A binder for this site on the ANTAR domain-containing protein from Streptomycetaceae had to deal with a chemically mixed helical surface. Aromatic and small aliphatic side chains lay among acidic and basic ones, so covering the nonpolar parts risked burying a charge without a partner.

The target sequence was: MDIPRRLIELQRAVEAADNRYRSNAGENATVALAVWSDATAALVQGITDCAEEQGVPRREVERALEQAMRPPLPLD

The starting nanobody (VHH) was: QVQLQESGGGLVQAGSSLRLACAATGSSLSSYVVGWYRQAPGKQRGMVAIILPDGGTNYADSVKGRFTISRDNAKNTVYLQMNSLKPEDTATYYCHAVRRREDSPIGGADSYWGQGTQVTVSS

Structure prediction before any mutation:
């Protein structure tokens, strides 16, 4: 299935905020966690909306998003 | 599945204290990042305080030193103690719980919001 570009962008925002949280301490980690929490809420809602619109389980949308996020496998 | 219910809001005078509670059913909050957020009319919802599963906490600058978030796992409840309340603290306060799903490599998070409780601080 085709995944809306918005879901890909939200997943990237979640990943970026998660990396920032793990790489920081104090108030920078707090900002990253707030961003992560907000981005995650938007992503969960977007996945739910997409699944409803396409008449498929949420896990099918999640799997398709995972596939859309993966780069081609490297040879090494 | 988690259901969240906020309580403890009300109308108080400036300088007063209130204690908000966010009680959960369906699943334990112990593995969740739990936060209190607030939204005043015409404004975007903003983070007030968060508590991590390991007990770490963090606060918005506007509430540091006045608000304390805490967790009681035996009651499956997260609290926000709000002291020295100001009219600027007037808002609907929401509880939010989020965690990454353990087996979900992409897009897999459990995220739940409560219905909100109103806090009004008069001068």
């Amino acid at each position: 299935m085709d995944i809306p570009r918005r879901l890909i962008e939200l997943q990237r925002a979640v990943e970026a905020a998660d990396n920032r949280y793990r790489s920081n301490a104090g108030e920078n980690a707090t900002v990253a966690l707030a961003v992560w929490s907000d981005a995650t809420a938007a992503l969960v809602q977007g996945i739910t909306d997409c699944a409803e619109e396409q008449g498929v389980p949420r896990r099918e949308v999640e799997r398709a998003l995972e596939q859309a996020m993966r780069p081609p496998l490297p040879l090494d | 599945q988690v259901q969240l219910q906020e309580s403890g809001g009300g109308l108080v005078q400036a300088g007063s204290s209130l204690r908000l509670a966010c009680a959960a059913t369906g699943s334990s909050l112990s593995s969740y990042v739990v936060g209190w957020y607030r939204q005043a009319p015409g404004k975007q919802r903003g983070m007030v305080a968060i508590i991590l599963p390991d007990g770490g906490t963090n606060y918005a600058d506007s509430v540091k030193g006045r608000f304390t978030i805490s967790r009681d796992n035996a009651k499956n409840t997260v609290y926000l103690q709000m002291n020295s309340l100001k009219p600027e603290d007037t808002a609907t306060y929401y509880c939010h719980a989020v965690r990454r799903r353990e087996d979900s490599p992409i897009g897999g998070a459990d995220s739940y919001w409560g219905q909100g409780t109103q806090v009004t601080v008069s001068s």

Nanobody residues were numbered sequentially, not by an antibody scheme, and every edit was made in the nanobody. No binding was measured: the structures were computed, and all outcomes were inferred from them.

The first step introduced L52K and N58L in CDR2 and V98T in CDR3. The starting design had no reliable pose from which to read their contacts. The variant was predicted to bind worse. It also lacked a reliable pose, leaving no structural explanation, and the starting design was kept.

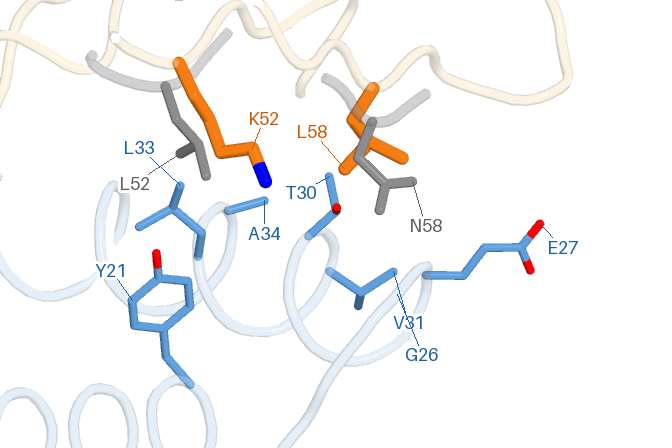
L52K and N58L with target T30, V31, L33 and A34; old side chains are gray, new ones orange and target residues blue. Each close-up shows one of several predicted models, with close polar atoms joined by dashes; the text follows the consensus of the predictions, so the two can differ.

The second step, again from the unplaced starting design, combined Y59L in CDR2 with R101V and I106K in CDR3. This variant was expected to be a much stronger binder and became the best design so far. A defined pose emerged, in which K106 grazed target Q11 and E15, while L59 and V101 made no consistent contact. Lysine plausibly suited the nearby glutamate, but such sparse contacts did not explain the gain or single out an edit.

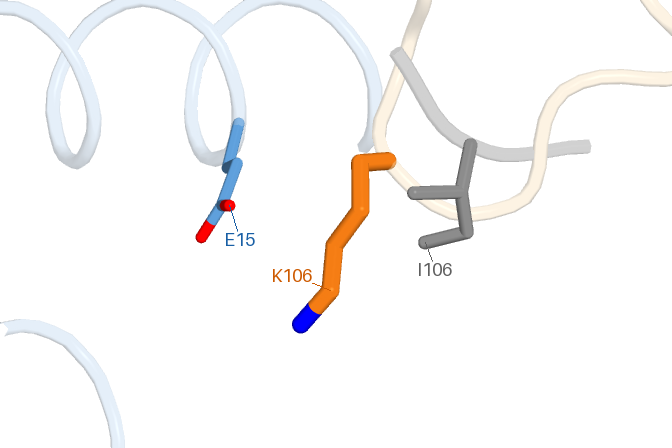
I106K with target E15, the old binder overlaid on the new pose.

Next came V98E and G107H in CDR3. V98 had packed against target W36, S37 and T40, and G107 had brushed V14 and W36. The pair was predicted to be strongly deleterious. The pose became uncertain, possibly because a carboxylate was poorly accommodated against the tryptophan, although the histidine could also have contributed.

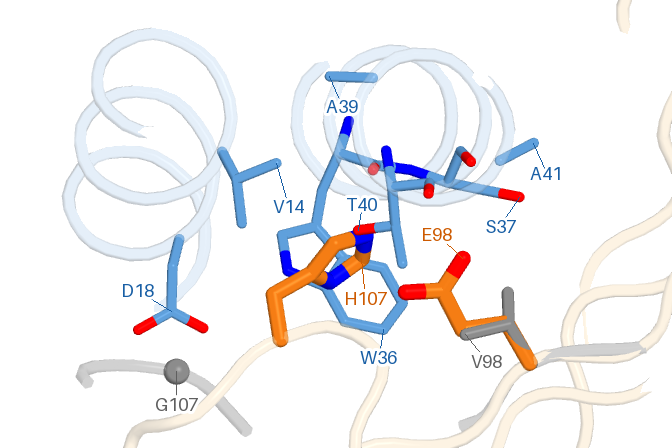
V98E and G107H overlaid on the earlier pose, with target V14, W36, S37 and T40.

K106G and S111A shortened two CDR3 residues that had lightly touched the target, K106 at Q11 and E15 and S111 at V44. Binding was predicted to be worse. G106 remained near the same residues, while A111 had no persistent contact. Losing the positive charge near target E15 was one possible cause.

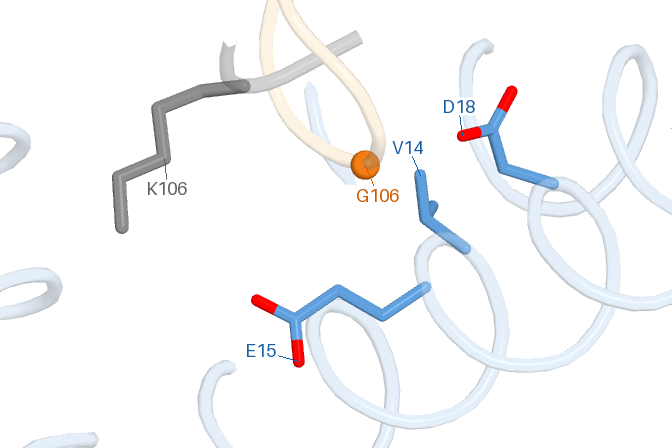
K106G with target V14, E15 and D18, the old binder overlaid on the new pose.

The fifth step joined P53V in CDR2 with G107R and A109I. P53 had grazed target L33, G107 had brushed V14 and W36, and A109 had packed against W36. A far weaker binder was expected. No dependable pose remained, and the two enlarged CDR3 residues may have crowded the tryptophan.

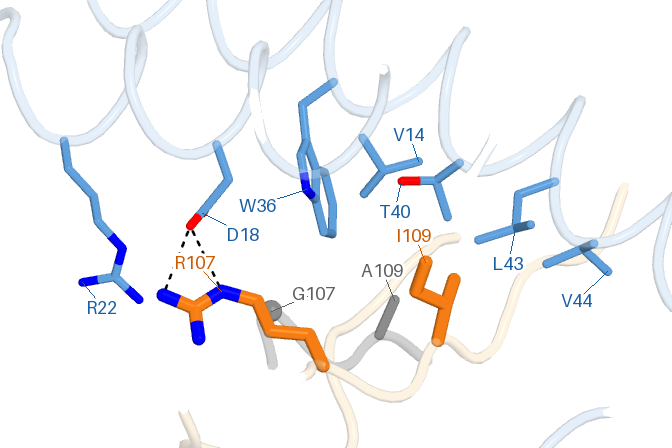
A109I and G107R with target V14, D18, W36 and T40.

H96I, R100F and S111E followed, all in CDR3. H96 had rested on target A41, and S111 had skimmed V44. R100 had formed a salt bridge with target D18 and packed against Y21, L33 and W36, despite the like charge of R22 nearby. The variant was predicted to bind much worse, and it could not be placed reliably. Phenylalanine could not reproduce the salt bridge, a likely but unisolated cause.

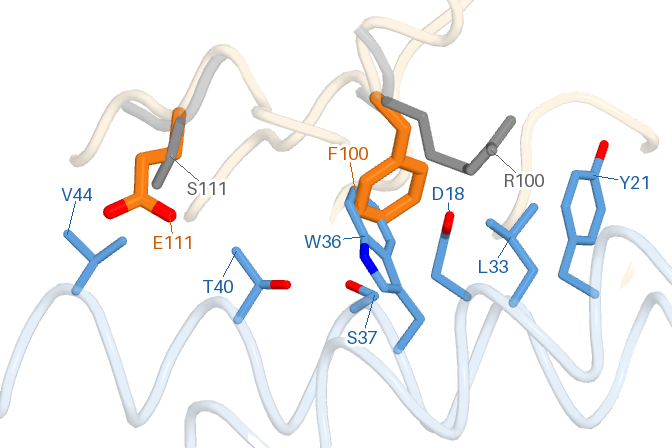
R100F and S111E overlaid on the earlier pose, with target D18, Y21, W36 and V44.

The seventh step paired V101P, at a position without consistent target contact, with G107D, at the glycine bordering target V14 and W36. Together they were predicted to be highly deleterious. The pose was lost, perhaps because both edits restricted the CDR3 backbone or because aspartate was repelled by target D18.

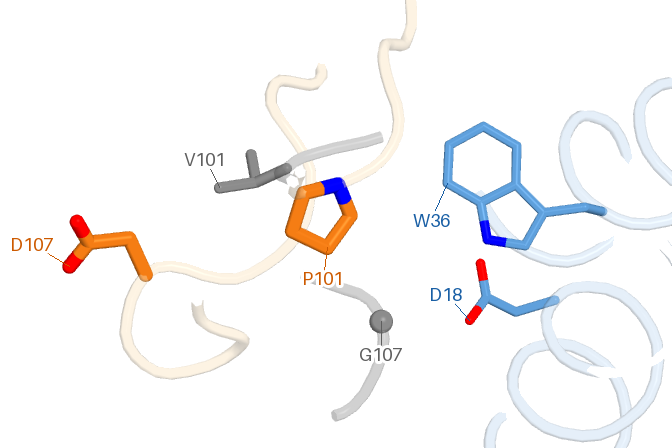
G107D and V101P overlaid on the earlier pose, with target D18 and W36.

P53M and K106S altered residues in marginal contact with the target, the proline with L33 and the lysine with Q11 and E15. The result was expected to be a weaker binder. M53 packed against target L33, position 106 made a backbone hydrogen bond to Q11, and the nanobody's L52 moved from L33 to A34. These gains apparently did not offset the loss of the lysine's charge or the proline's rigidity.

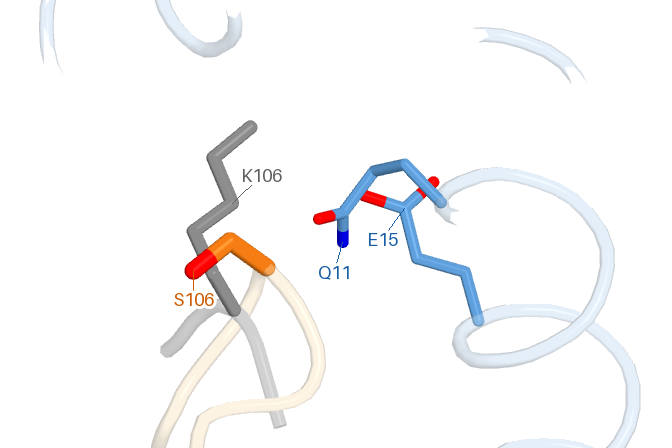
K106S with target Q11 and E15.

R100W and S111L replaced the arginine that bridged to target D18 and the serine that skimmed target V44. Predicted binding was far worse, with no trustworthy pose. As with phenylalanine, an aromatic ring seemed a poor substitute for a side chain offering both packing and charge, though position 111 had again changed too.

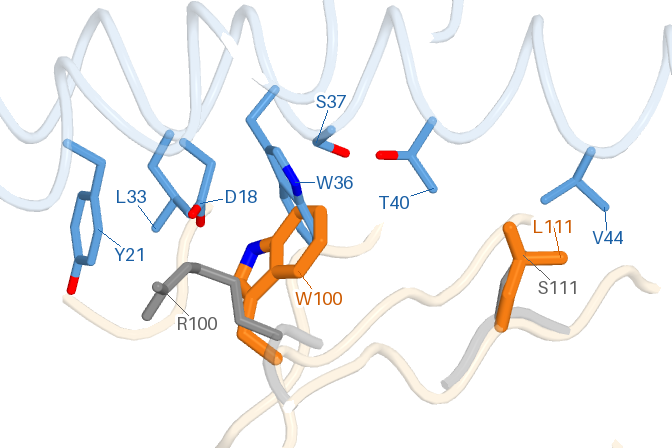
R100W and S111L overlaid on the earlier pose, with target D18, Y21, W36 and V44.

The tenth step made G107W and S111G, where the old residues had lightly touched target V14 and W36, and V44, respectively. The combination was predicted to be deleterious. W107 reached a different patch, formed by target L43, I47, E62, L65 and E66, and G111 had no stable contact. The nanobody's L52 gained target A34, but V98 lost T40. A bulky residue could thus fit at 107, perhaps at the cost of rearranging the loop.

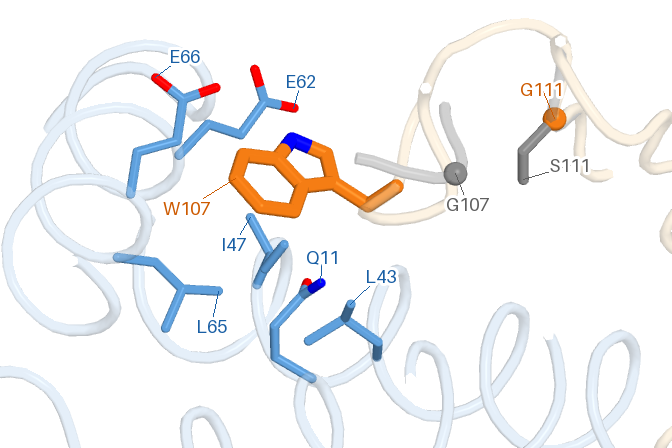
G107W and S111G with target L43, I47, E62, L65 and E66, the old binder overlaid on the new pose.

L52T and K106N changed a leucine packed against target T30 and L33 and the lysine near target Q11 and E15. The pair was predicted to be neutral and was not retained. In a shifted pose, T52 kept target L33, N106 hydrogen-bonded to the backbone of E62, and the nanobody's N58 packed on A34. Its Y37, R45 and R100 lost contacts with target A41, Q45 and Y21, respectively, so gains and losses may have cancelled.

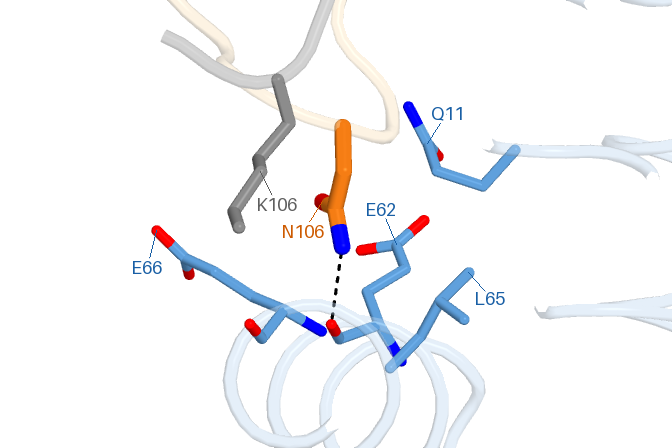
K106N with target Q11, E62, L65 and E66, the old binder overlaid on the new pose.

The twelfth step combined V33F in CDR1 with L52K. Both old residues had packed against target L33, with V33 also meeting S37 and L52 meeting T30. The variant was expected to be a much weaker binder and had no reliable pose. Either a large ring or a charge could have disrupted this close, largely nonpolar contact.

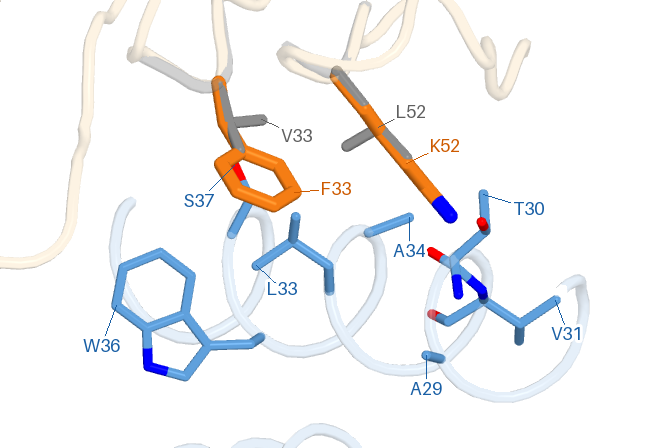
V33F and L52K overlaid on the earlier pose, with target T30, L33, A34 and S37.

L52V and N58V then altered the leucine on target T30 and L33 and an asparagine that only grazed target A34. This variant was predicted to bind better and became the best design so far. V52 preserved the leucine's contacts, while V58 packed against target V31 and A34. A compact nonpolar side chain probably matched that patch better than an amide, although the two edits were not separated.

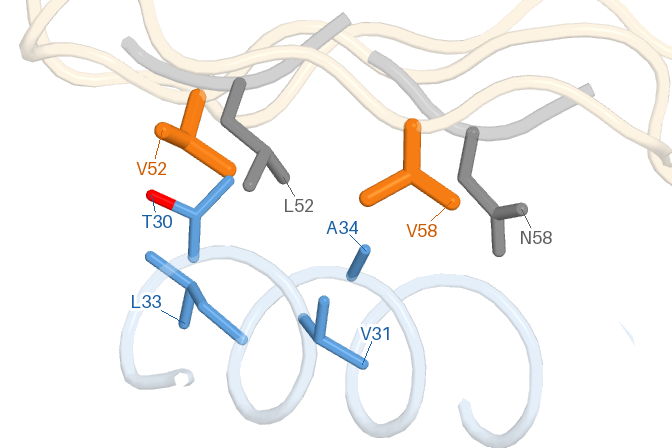
L52V and N58V with target T30, V31, L33 and A34.

On this new background, V58I, H96L and R100W replaced the valine on target V31 and A34, the histidine on A41, and the arginine paired with D18. The set was predicted to be strongly deleterious. The pose again became uncertain, consistent with a need for the arginine, which left the other two edits hard to judge.

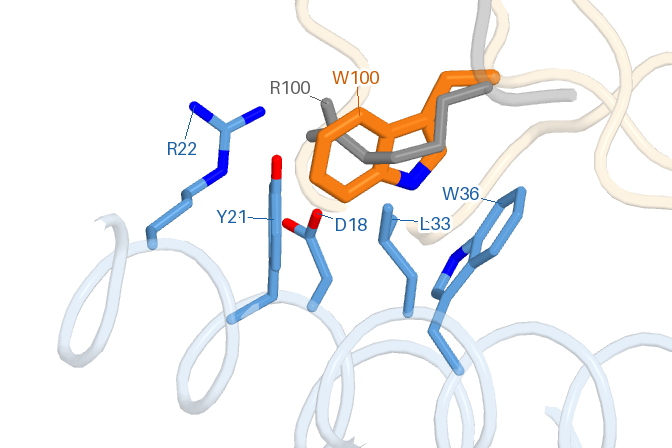
R100W with target D18, Y21, R22, L33 and W36.

P53K and S111E changed residues in slight contact with target L33 and V44, respectively. A weaker binder was expected. K53 had no consistent contact, E111 packed against target V44, and framework residue Y37 exchanged packing on target A41 for a hydrogen bond to D38. Replacing the proline may have unsettled CDR2.

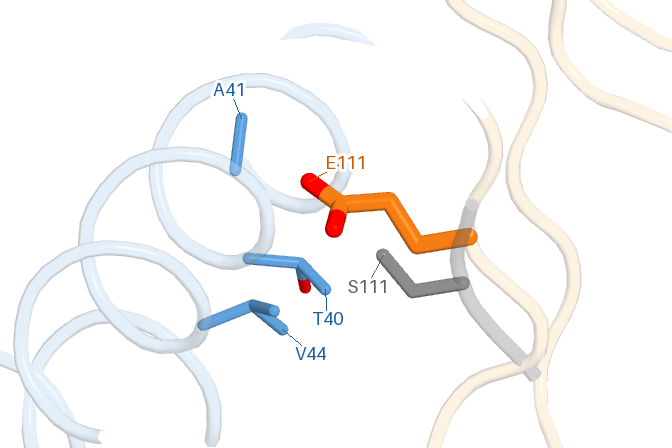
S111E with target T40, A41 and V44.

R99Q and S111D edited CDR3 residues that had grazed target W36 and V44, respectively. The pair was predicted to be beneficial and was carried forward. Q99 still only brushed target W36, D111 packed against V44, and the nanobody's Y37 again traded A41 for D38. Because much the same contacts had appeared with S111E, they did not explain the improvement alone. The shorter acid, the retained P53 or the removal of a positive charge could each have mattered.

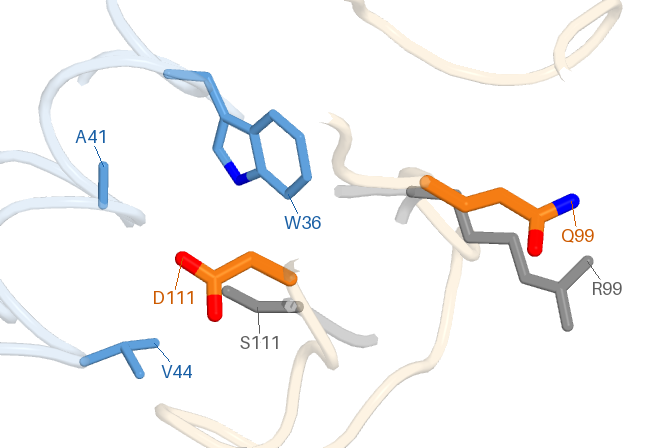
S111D and R99Q with target W36, A41 and V44.

R100G and D103P replaced the arginine spanning target D18, Y21, L33 and W36 and an aspartate loosely touching target R22. The variant was predicted to bind far worse. G100 merely grazed target L33, while P103 took over the packing on Y21, L33 and W36 and made a backbone hydrogen bond to R22. The nanobody's S104 and P105 gained backbone hydrogen bonds to target W36 and Q11, and K106 formed a salt bridge with E66. This rearrangement apparently could not replace the pairing with D18.

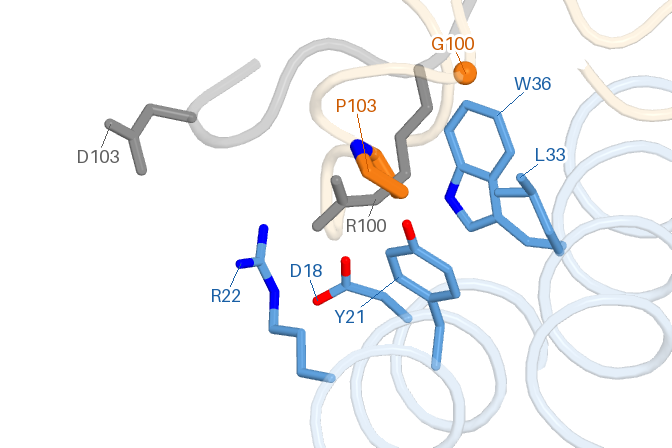
R100G and D103P with target D18, Y21, R22, L33 and W36.

The best design overall came from the sixteenth step and carried L52V, N58V, Y59L, R99Q, R101V, I106K and S111D. It had a confidently modelled interface and was predicted to bind far better than the start.

Its sequence was: QVQLQESGGGLVQAGSSLRLACAATGSSLSSYVVGWYRQAPGKQRGMVAIIVPDGGTVLADSVKGRFTISRDNAKNTVYLQMNSLKPEDTATYYCHAVQRVEDSPKGGADDYWGQGTQVTVSS

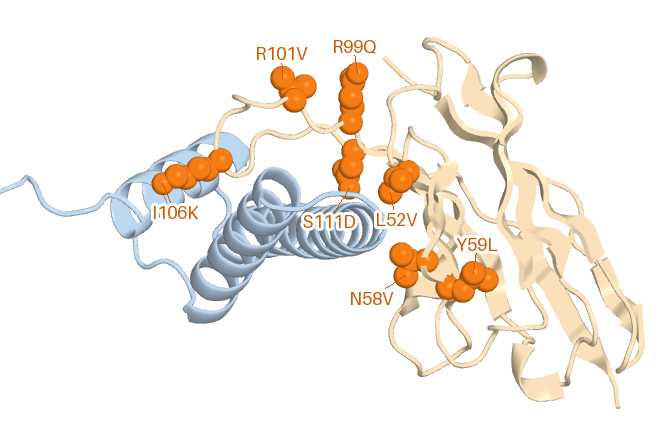
The whole final complex, with the target pale blue, the nanobody pale orange and side chains differing from the start as orange spheres.

Overall, the predictions favored arginine at nanobody position 100, paired with target D18 and lying against Y21, L33 and W36, alongside a salt bridge from E102 to target R22. They favored compact aliphatic residues at V33, I50, V52, V58 and V98 to cover the target surface from T30 to S37. The nanobody's H96 and W113 packed on target A41, its Y37 hydrogen-bonded to D38, and its K106 and D111 rested against E15 and V44. Variants that replaced R100, P53 or G107, placed lysine at 52, enlarged V33 or made position 98 polar were all predicted to bind worse. Such edits were best avoided, although each was tested only alongside others.